Client: Which surface of the target does this nanobody cover?

Consultant: A patch made mostly of loops on (R)-2-hydroxyglutarate dehydrogenase (hgdH) from Acidaminococcus fermentans, where hydrophobic side chains lie among charged ones. All structures and binding changes here are computed predictions, not observations.

Client: The target sequence is: MKVLCYGVRDVELPIFEACNKEFGYDIKCVPDYLNTKETAEMAAGFDAVILRGNCFANKQNLDIYKKLGVKYILTRTAGTDHIDKEYAKELGFPMAFVPRYSPNAIAELAVTQAMMLLRHTAYTTSRTAKKNFKVDAFMFSKEVRNCTVGVVGLGRIGRVAAQIFHGMGATVIGEDVFEIKGIEDYCTQVSLDEVLEKSDIITIHAPYIKENGAVVTRDFLKKMKDGAILVNCARGQLVDTEAVIEAVESGKLGGYGCDVLDGEASVFGKDLEGQKLENPLFEKLVDLYPRVLITPHLGSYTDEAVKNMVEVSYQNLKDLAETGDCPNKIK

The starting nanobody is: DVQLVESGGGLVQPGGSLRLSCAASGFDFSSYAVGWFRQAPGKEREFIGTISYSGTRTWYAVSEKGRFTISRDNSKNTLYLQMNSLRPEDTAVYYCARIIRTPEGYTYDYWGQGTLVTVSS

Here is the predicted structure of the unmutated complex.
């Protein structure tokens, strides 16, 4: 089985090789994304491809894959919108994805951003990096054990975030559109209004549903406690970016942390040092550092998450090749 | 066996009101978000709105905001749609649907058979 893996970074190569010991595929890893006719033609002589979210399995590229004799389309992502699923099914491609790979990786990043904002570590360390060791009033902090932490979205990731904050001694409350059973030891499930009213820290772990729109609106922010911290490591579309900027500027939010932005493709993955950003809202967010912390979609960029993405992709391919089906088949 | 059974449809004059019900069985209704959809003849199924498990959060399609109200009574395992100021354009088969969590977000895994609403001048 010859497998072409797109969008592989140098630090990931050892993981791809180590995971393959159990499977024995003939793998080729390339840094390129599937985004042009030329990169689609790289699959000549390959039986399967493993895609990333910046790969475009559109009609043109799917036609090329069909002509080349590519048999299986795998993606090491939870999202599948980069694949024209309807056309791929019409052409007869079996497809599979990675529905989950490390809830801990994303939850940990959210907790990290929240704690950096609570304890002012970005502000403080940026000053000590310039040899300024003076202590000022902005560095004074509330201990997390004296905070109420609100978790919006109590799926796999939100529950891990709730467990971590509980282990740190915080009072943890959470909200979800479903009743979540079995969380009583570490989280009290409450209404959204109660999360907004009581929380010193709010972390967002809800999925984005287009019909439901953003969760973090001007009304949401108005109902939050003055000076509270907000973190979004889920989806950029969950947050009204302009509203958050206004809330930080006015002091309604004491801090904002995010790993995602609505429209992030215009900036994430690029070196734009010294340049004015095209999106003026992103320019304002960057200017609000250290009250605003931005990481560039790093939630799944961990040893365990990459290992799981690759192992599940290899297993999906094995299952599809041996039986014609797999638990993670894209329908 | 999950079942969703819509009722309360019928013929109504423009400007009138109608209340639809959706009776749920075969699952723990009070733990699930649920929603309403409609499908006019020759058109695609159209989202109306969603309500959370407790009924404390609701979402509505922009075109329907202000005229329609979604509610639930968990003690009766019943979802409701109150429709006011009805127009001929509201003529459709109305469906309730159960929402489930998926790795990608949410989806609708069970649908009722539908109830026909006709708004005729």
């Amino acid at each position: 089985m010859k497998v072409l893996c797109y969008g592989v970074r140098d630090v990931e190569l050892p993981i791809f090789e180590a995971c393959n010991k159990e499977f024995g595929y003939d793998i080729k890893c390339v840094p390129d994304y599937l985004n042009t006719k030329e990169t689609a033609e790289m699959a000549a002589g390959f039986d399967a491809v493993i895609l990333r979210g910046n790969c475009f399995a559109n009609k043109q590229n799917l036609d090329i894959y069909k002509k080349l004799g590519v048999k299986y389309i795998l993606t090491r992502t939870a999202g599948t919108d980069h694949i024209d699923k309807e056309y791929a099914k019409e052409l007869g491609f079996p497809m599979a994805f990675v529905p989950r790979y490390s809830p801990n990786a994303i939850a940990e990043l959210a907790v990290t951003q929240a704690m950096m904002l609570l304890r002012h570590t970005a502000y403080t360390t940026s000053r000590t990096a310039k040899k300024n060791f003076k202590v000022d009033a902005f560095m004074f902090s509330k201990e997390v054990r004296n905070c109420t932490v609100g978790v919006v979205g109590l799926g796999r990731i939100g529950r891990v975030a709730a467990q971590i904050f509980h282990g740190m001694g915080a009072t943890v409350i959470g909200e979800d559109v479903f009743e979540i059973k079995g969380i009583e030891d570490y989280c009290t499930q409450v209404s959204l209004d109660e999360v907004l009213e009581k929380s010193d820290i709010i972390t967002i772990h809800a999925p984005y549903i287009k019909e439901n729109g953003a969760v973090v609106t001007r009304d949401f922010l108005k109902k939050m406690k003055d000076g509270a911290i907000l973190v979004n490591c889920a989806r950029g579309q969950l947050v009204d970016t302009e509203a958050v900027i206004e809330a930080v500027e006015s002091g309604k939010l004491g801090g904002y942390g995010c790993d995602v932005l609505d429209g992030e493709a215009s900036v994430f993955g690029k070196d734009l040092e010294g340049q004015k950003l095209e999106n003026p809202l992103f320019e304002k967010l960057v200017d609000l550092y250290p009250r605003v912390l931005i990481t560039p979609h790093l939630g799944s960029y961990t040893d365990e998450a990459v290992k799981n993405m690759v192992e599940v992709s290899y297993q999906n391919l094995k299952d599809l090749a041996e039986t014609g089906d797999c638990p993670n088949k894209i329908k | 066996d999950v079942q969703l059974v819509e009722s309360g449809g019928g013929l109504v004059q423009p400007g009138g009101s109608l209340r639809l019900s959706c009776a749920a069985s075969g699952f723990d209704f009070s733990s699930y978000a649920v929603g309403w959809f409609r499908q006019a003849p020759g058109k695609e199924r159209e989202f109306i709105g969603t309500i959370s498990y407790s009924g404390t959060r609701t979402w509505y399609a922009v075109s329907e905001k202000g005229r329609f109200t979604i509610s639930r009574d968990n003690s009766k395992n019943t979802l409701y749609l109150q429709m006011n100021s009805l127009r001929p354009e509201d003529t459709a088969v109305y469906y309730c649907a159960r929402i489930i969590r998926t790795p990608e977000g949410y989806t609708y895994d069970y649908w009722g058979q539908g109830t026909l609403v006709t708004v005729s001048s």

Numbering runs sequentially along each chain, not by an antibody scheme. Each variant is made from the best design so far, the template. What does A61->S in the binder's framework do?

Consultant: Predicted affinity stays about the same. Neither alanine nor serine has a steady contact with the target. Hydrogen bonds appear elsewhere, from binder T50 to target N212 and binder Y53 to target Q189, without a clear benefit. The starting design remains the template.

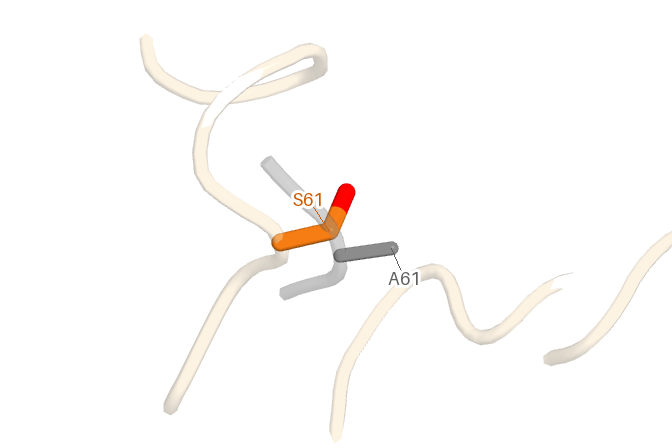
A61->S, with no target residue near enough to draw; close-ups show old side chains in gray, new ones in orange and target residues in blue. These views use one predicted model apiece and draw its polar contacts as dashes; the text goes by what most predictions agree on, which may be fewer bonds.

Client: What about F47->Y with S75->A, both in the framework?

Consultant: This variant is predicted to bind more tightly and becomes the template. Binder position 75 makes no lasting contact, while either ring at 47 rests against target E211. Tyrosine's hydroxyl may suit that acidic neighbour, but no new hydrogen bond appears, and neither substitution can be credited separately.

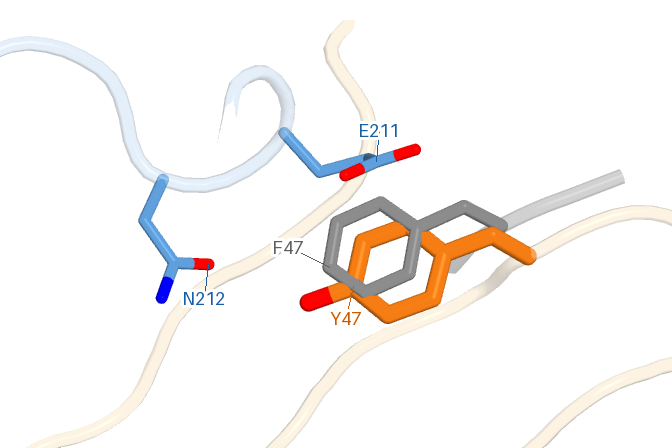
F47->Y beside target E211 and N212.

Client: And the framework pair V2->L and F37->V?

Consultant: There is no appreciable predicted change, so the template stays. One hydrophobic side chain grows and the other shrinks, with neither engaging the target. Binder E104 picks up a contact with target G79, to little apparent effect.

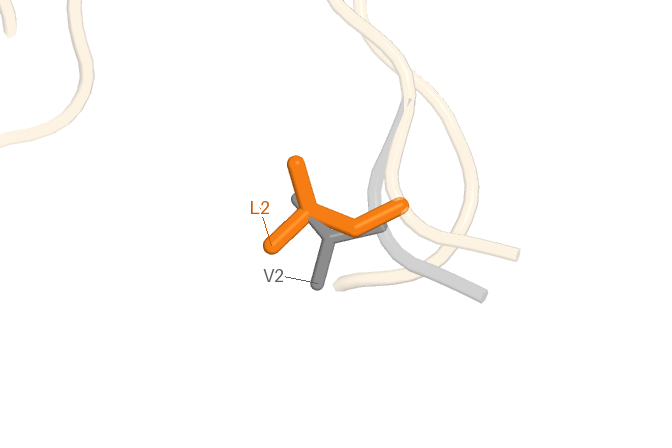
V2->L, with no target residue close enough to show.

Client: How does a variant with S31->R in CDR1, W59->L in CDR2 and G105->Y in CDR3 fare?

Consultant: Predicted affinity decreases, and it is set aside. Binder S31 hydrogen-bonds to target E179, including backbone to backbone. Arginine trades those bonds for a salt bridge to E179, but also lies against the like-charged target K181. Binder W59 rests on target V177 and N212, which the smaller leucine only grazes. Binder G105 brushes target P207 and I209, whereas tyrosine finds no steady partner.

Elsewhere, binder D28 loses its salt bridge to K181, though also its unfavorable closeness to E179, and binder Y32 leaves target F178. New contacts from binder Y47, Y60 and V62 around target E211 and N212 evidently do not compensate. Any of the three substitutions could contribute to the loss.

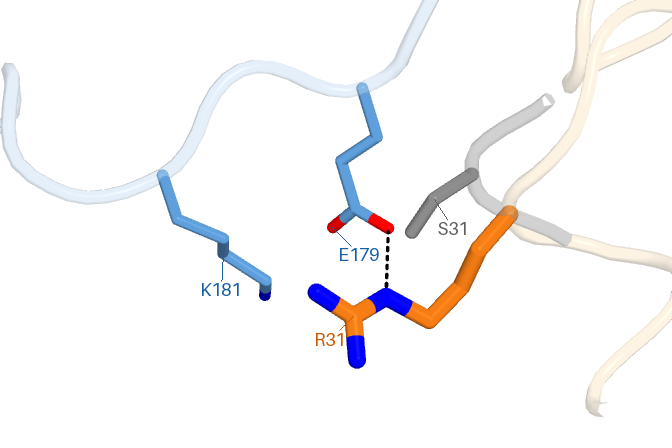
S31->R with target E179 and K181.

Client: What happens with D1->Q and E44->G?

Consultant: Predicted binding is essentially unchanged, and neither is kept. Both remove a negative charge from the framework, at positions with no steady hold on the target before or after.

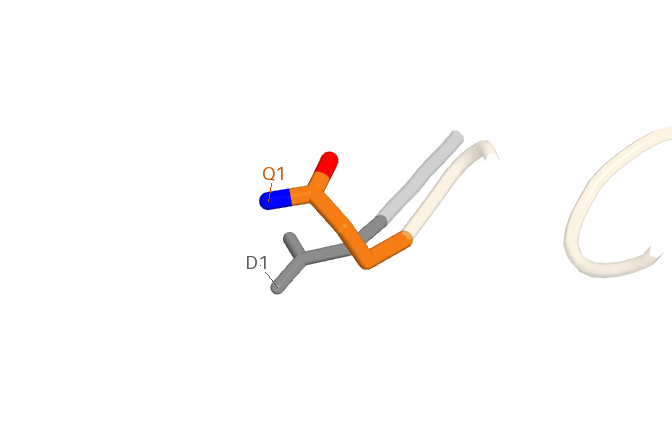
D1->Q, with no target residue within drawing range.

Client: What about R45->P and Y47->W in the framework, with T50->S in CDR2?

Consultant: They give a predicted gain, and all three enter the template. Tryptophan at binder position 47 meets target E211 as tyrosine does, offering a broader ring. Binder positions 45 and 50 have no stable target contact in either form. The contacts do not explain the gain, and it belongs to the set as a whole.

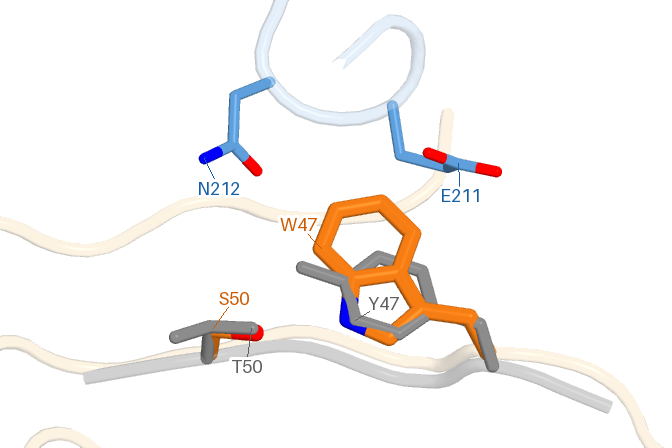
Y47->W and T50->S with target E211 and N212.

Client: And W59->T alone, in CDR2?

Consultant: The predicted loss is large, so the template keeps W59. Its indole ring spans target V177 and N212, while the short threonine reaches only N212. Binder I99 also loses target F178. New contacts from binder A33 to V177 and binder T56 to target S191 do not make up for this. Because the substitution is isolated, the loss traces to position 59, probably because a broad ring covers the hydrophobic valine as a small polar side chain cannot.

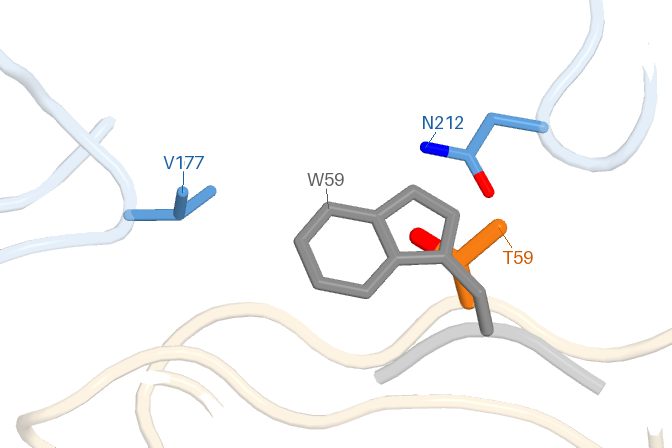
W59->T with target V177 and N212.

Client: What do P41->H and R87->K in the framework do, together with the reversal S50->T?

Consultant: Predicted affinity holds roughly level, and the template stands. None of these positions steadily touches the target. Binder A33 meets target V177, and binder Y53 and E104 gain hydrogen bonds to target Q189 and the backbone of target G79, respectively. Extra contacts in a model need not mean a better design.

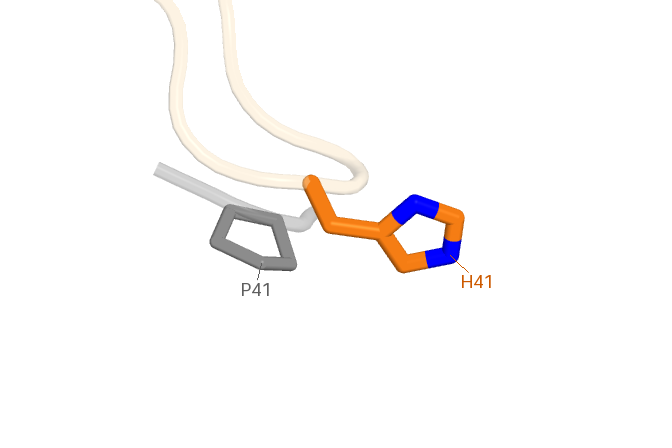
P41->H, with no target residue near enough to appear.

Client: How about G16->S, E64->V and L116->Q, all in the framework?

Consultant: The variant is predicted to bind about as tightly as the template and is not adopted. These substitutions alter polarity and charge at sites without steady target partners. Binder A33 and Y53 again gain their contacts with target V177 and Q189, suggesting that these come and go with small shifts in pose.

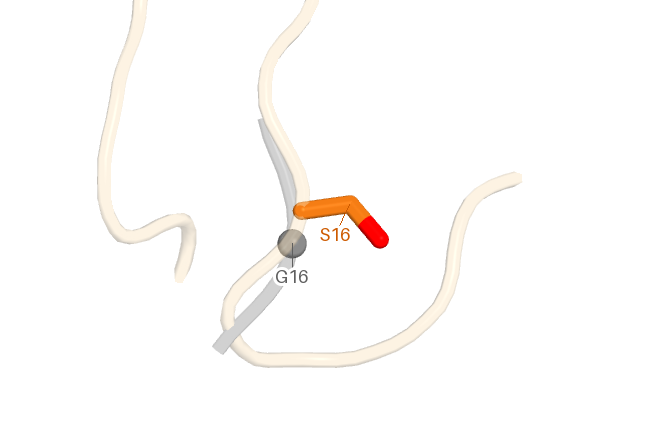
G16->S, with no target residue close enough to draw.

Client: And G16->S paired with I99->M in CDR3?

Consultant: Neither a gain nor a loss is predicted, so the template is unchanged. Binder position 16 still has no target partner. At 99, flexible methionine lies against target F178 just as branched isoleucine does, so either hydrophobic shape seems acceptable. The contact between binder A33 and target V177 appears here too.

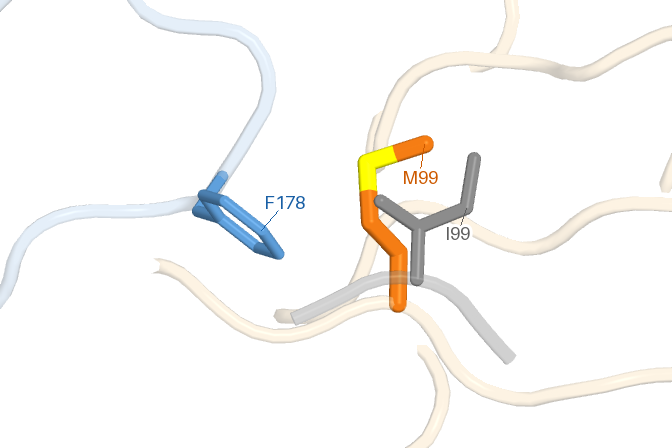
I99->M beside target F178.

Client: What comes of the framework substitutions E64->V, R87->K and W111->K?

Consultant: Little changes in predicted affinity, and they are not carried forward. Replacing tryptophan with lysine is chemically drastic, but none of the three sites engages the target steadily. Binder A33 once more settles against target V177.

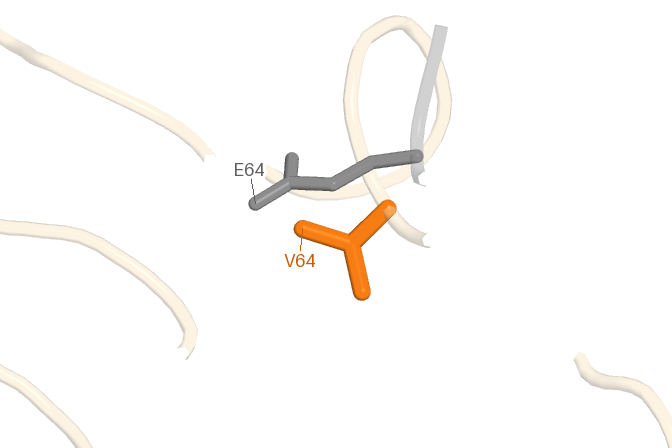
E64->V, with no target residue in drawing range.

Client: What about combining W47->Y, E64->V and I99->M?

Consultant: Predicted affinity increases slightly, making this the template. Binder Y47 keeps the contact with target E211, binder M99 keeps target F178, and binder V64 has no steady partner. Binder A33 gains target V177, but it also does so in neutral variants. E64->V and I99->M each occur in neutral variants too, yet not together, so this does not establish that tyrosine beats tryptophan. The contacts leave the small gain unexplained.

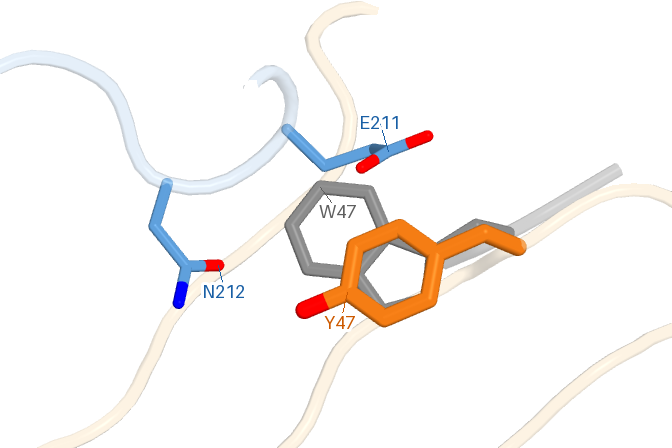
W47->Y with target E211 and N212.

Client: What does P103->Y in CDR3 do?

Consultant: It leaves predicted binding about where it is, and proline stays. Both rings lie against target F97 and P99. The tyrosine variant adds a backbone hydrogen bond to target R156 and a salt bridge from binder E104 to target R235, while binder R57 loses its close packing against target E175. These changes may offset one another, or the new polar contacts may barely repay the cost of displacing water.

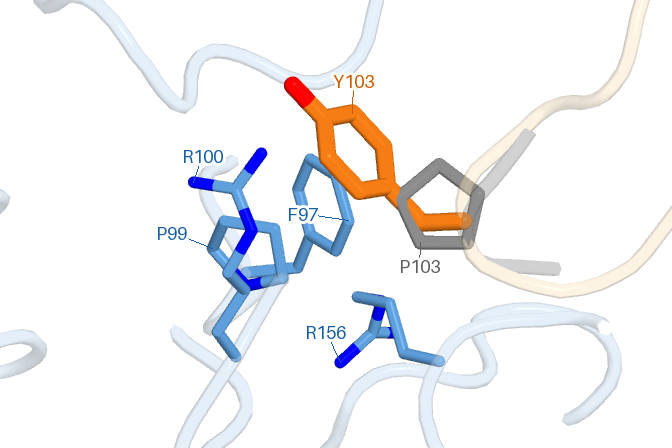
P103->Y with target F97, P99, R100 and R156.

Client: And W59->L in CDR2 with R101->T and E104->Y in CDR3?

Consultant: That variant is predicted to bind far more weakly and is dropped. It cannot be placed reliably on the target, so only the old contacts can guide us. Binder W59 covers target V177 and N212. Binder R101 forms a salt bridge with target D176 and lies along target G155 and F178. Binder E104 hydrogen-bonds to target T80 and touches target F97. Leucine offers less surface, threonine lacks arginine's reach and charge, and tyrosine replaces a carboxylate with a bulky ring. Several anchors plausibly fail together, though their shares are unknown.

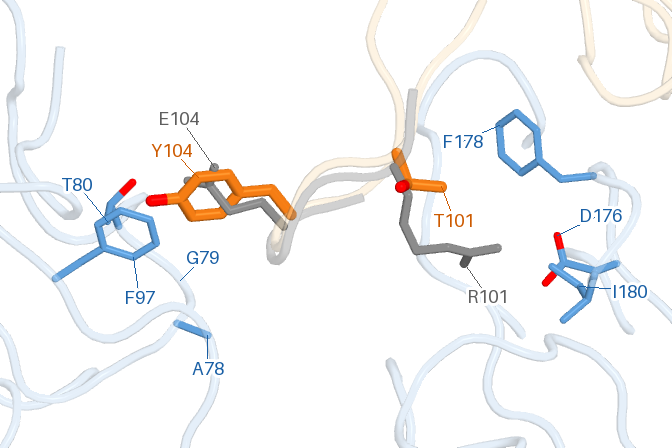
E104->Y and R101->T with target residues including T80, F97, D176 and F178.

Client: Which design is best overall?

Consultant: The template carrying R45->P, F47->Y, T50->S, E64->V, S75->A and I99->M relative to the start. It shows a large predicted gain over the starting design, and its interface is modelled with confidence.

Its sequence is: DVQLVESGGGLVQPGGSLRLSCAASGFDFSSYAVGWFRQAPGKEPEYIGSISYSGTRTWYAVSVKGRFTISRDNAKNTLYLQMNSLRPEDTAVYYCARMIRTPEGYTYDYWGQGTLVTVSS

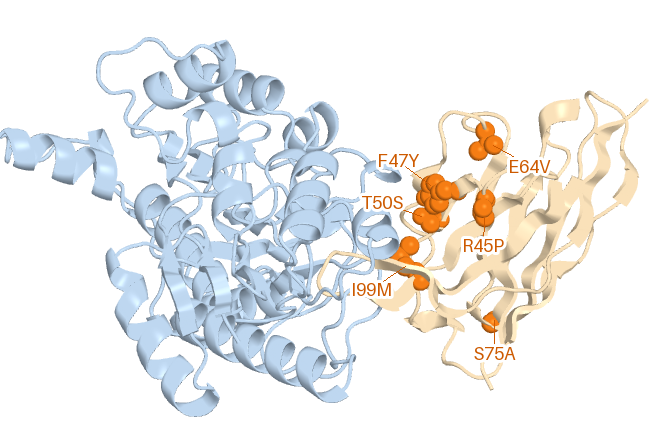
The final complex, with the target in pale blue, the binder in pale orange and side chains that differ from the start as orange spheres.

Client: So what does this target want from a binder?

Consultant: The predictions favor aromatic and hydrophobic cover over target V177 and F178, supplied by binder Y32, A33, Y53, W59, Y106 and either isoleucine or methionine at 99. The evidence is clearest for the large ring of W59. Binder position 47 accommodates an aromatic ring against target E211, with both tyrosine and tryptophan appearing in improved variants.

Around that centre, the modelled interface keeps matched polar partners. Binder S31 and Y53 make backbone hydrogen bonds with target E179 and V177, binder R57 and R101 bring positive charge to target E175 and D176, and binder E104 hydrogen-bonds to target T80. None of those binder residues is tested alone.

The predictions argue against shrinking W59, and against the combinations that pair this with bulky residues at binder 31 and 105 or with replacing R101 and E104. Substitutions confined to framework sites without target contacts make little difference, and every predicted gain leaves the central cover and its polar partners in place.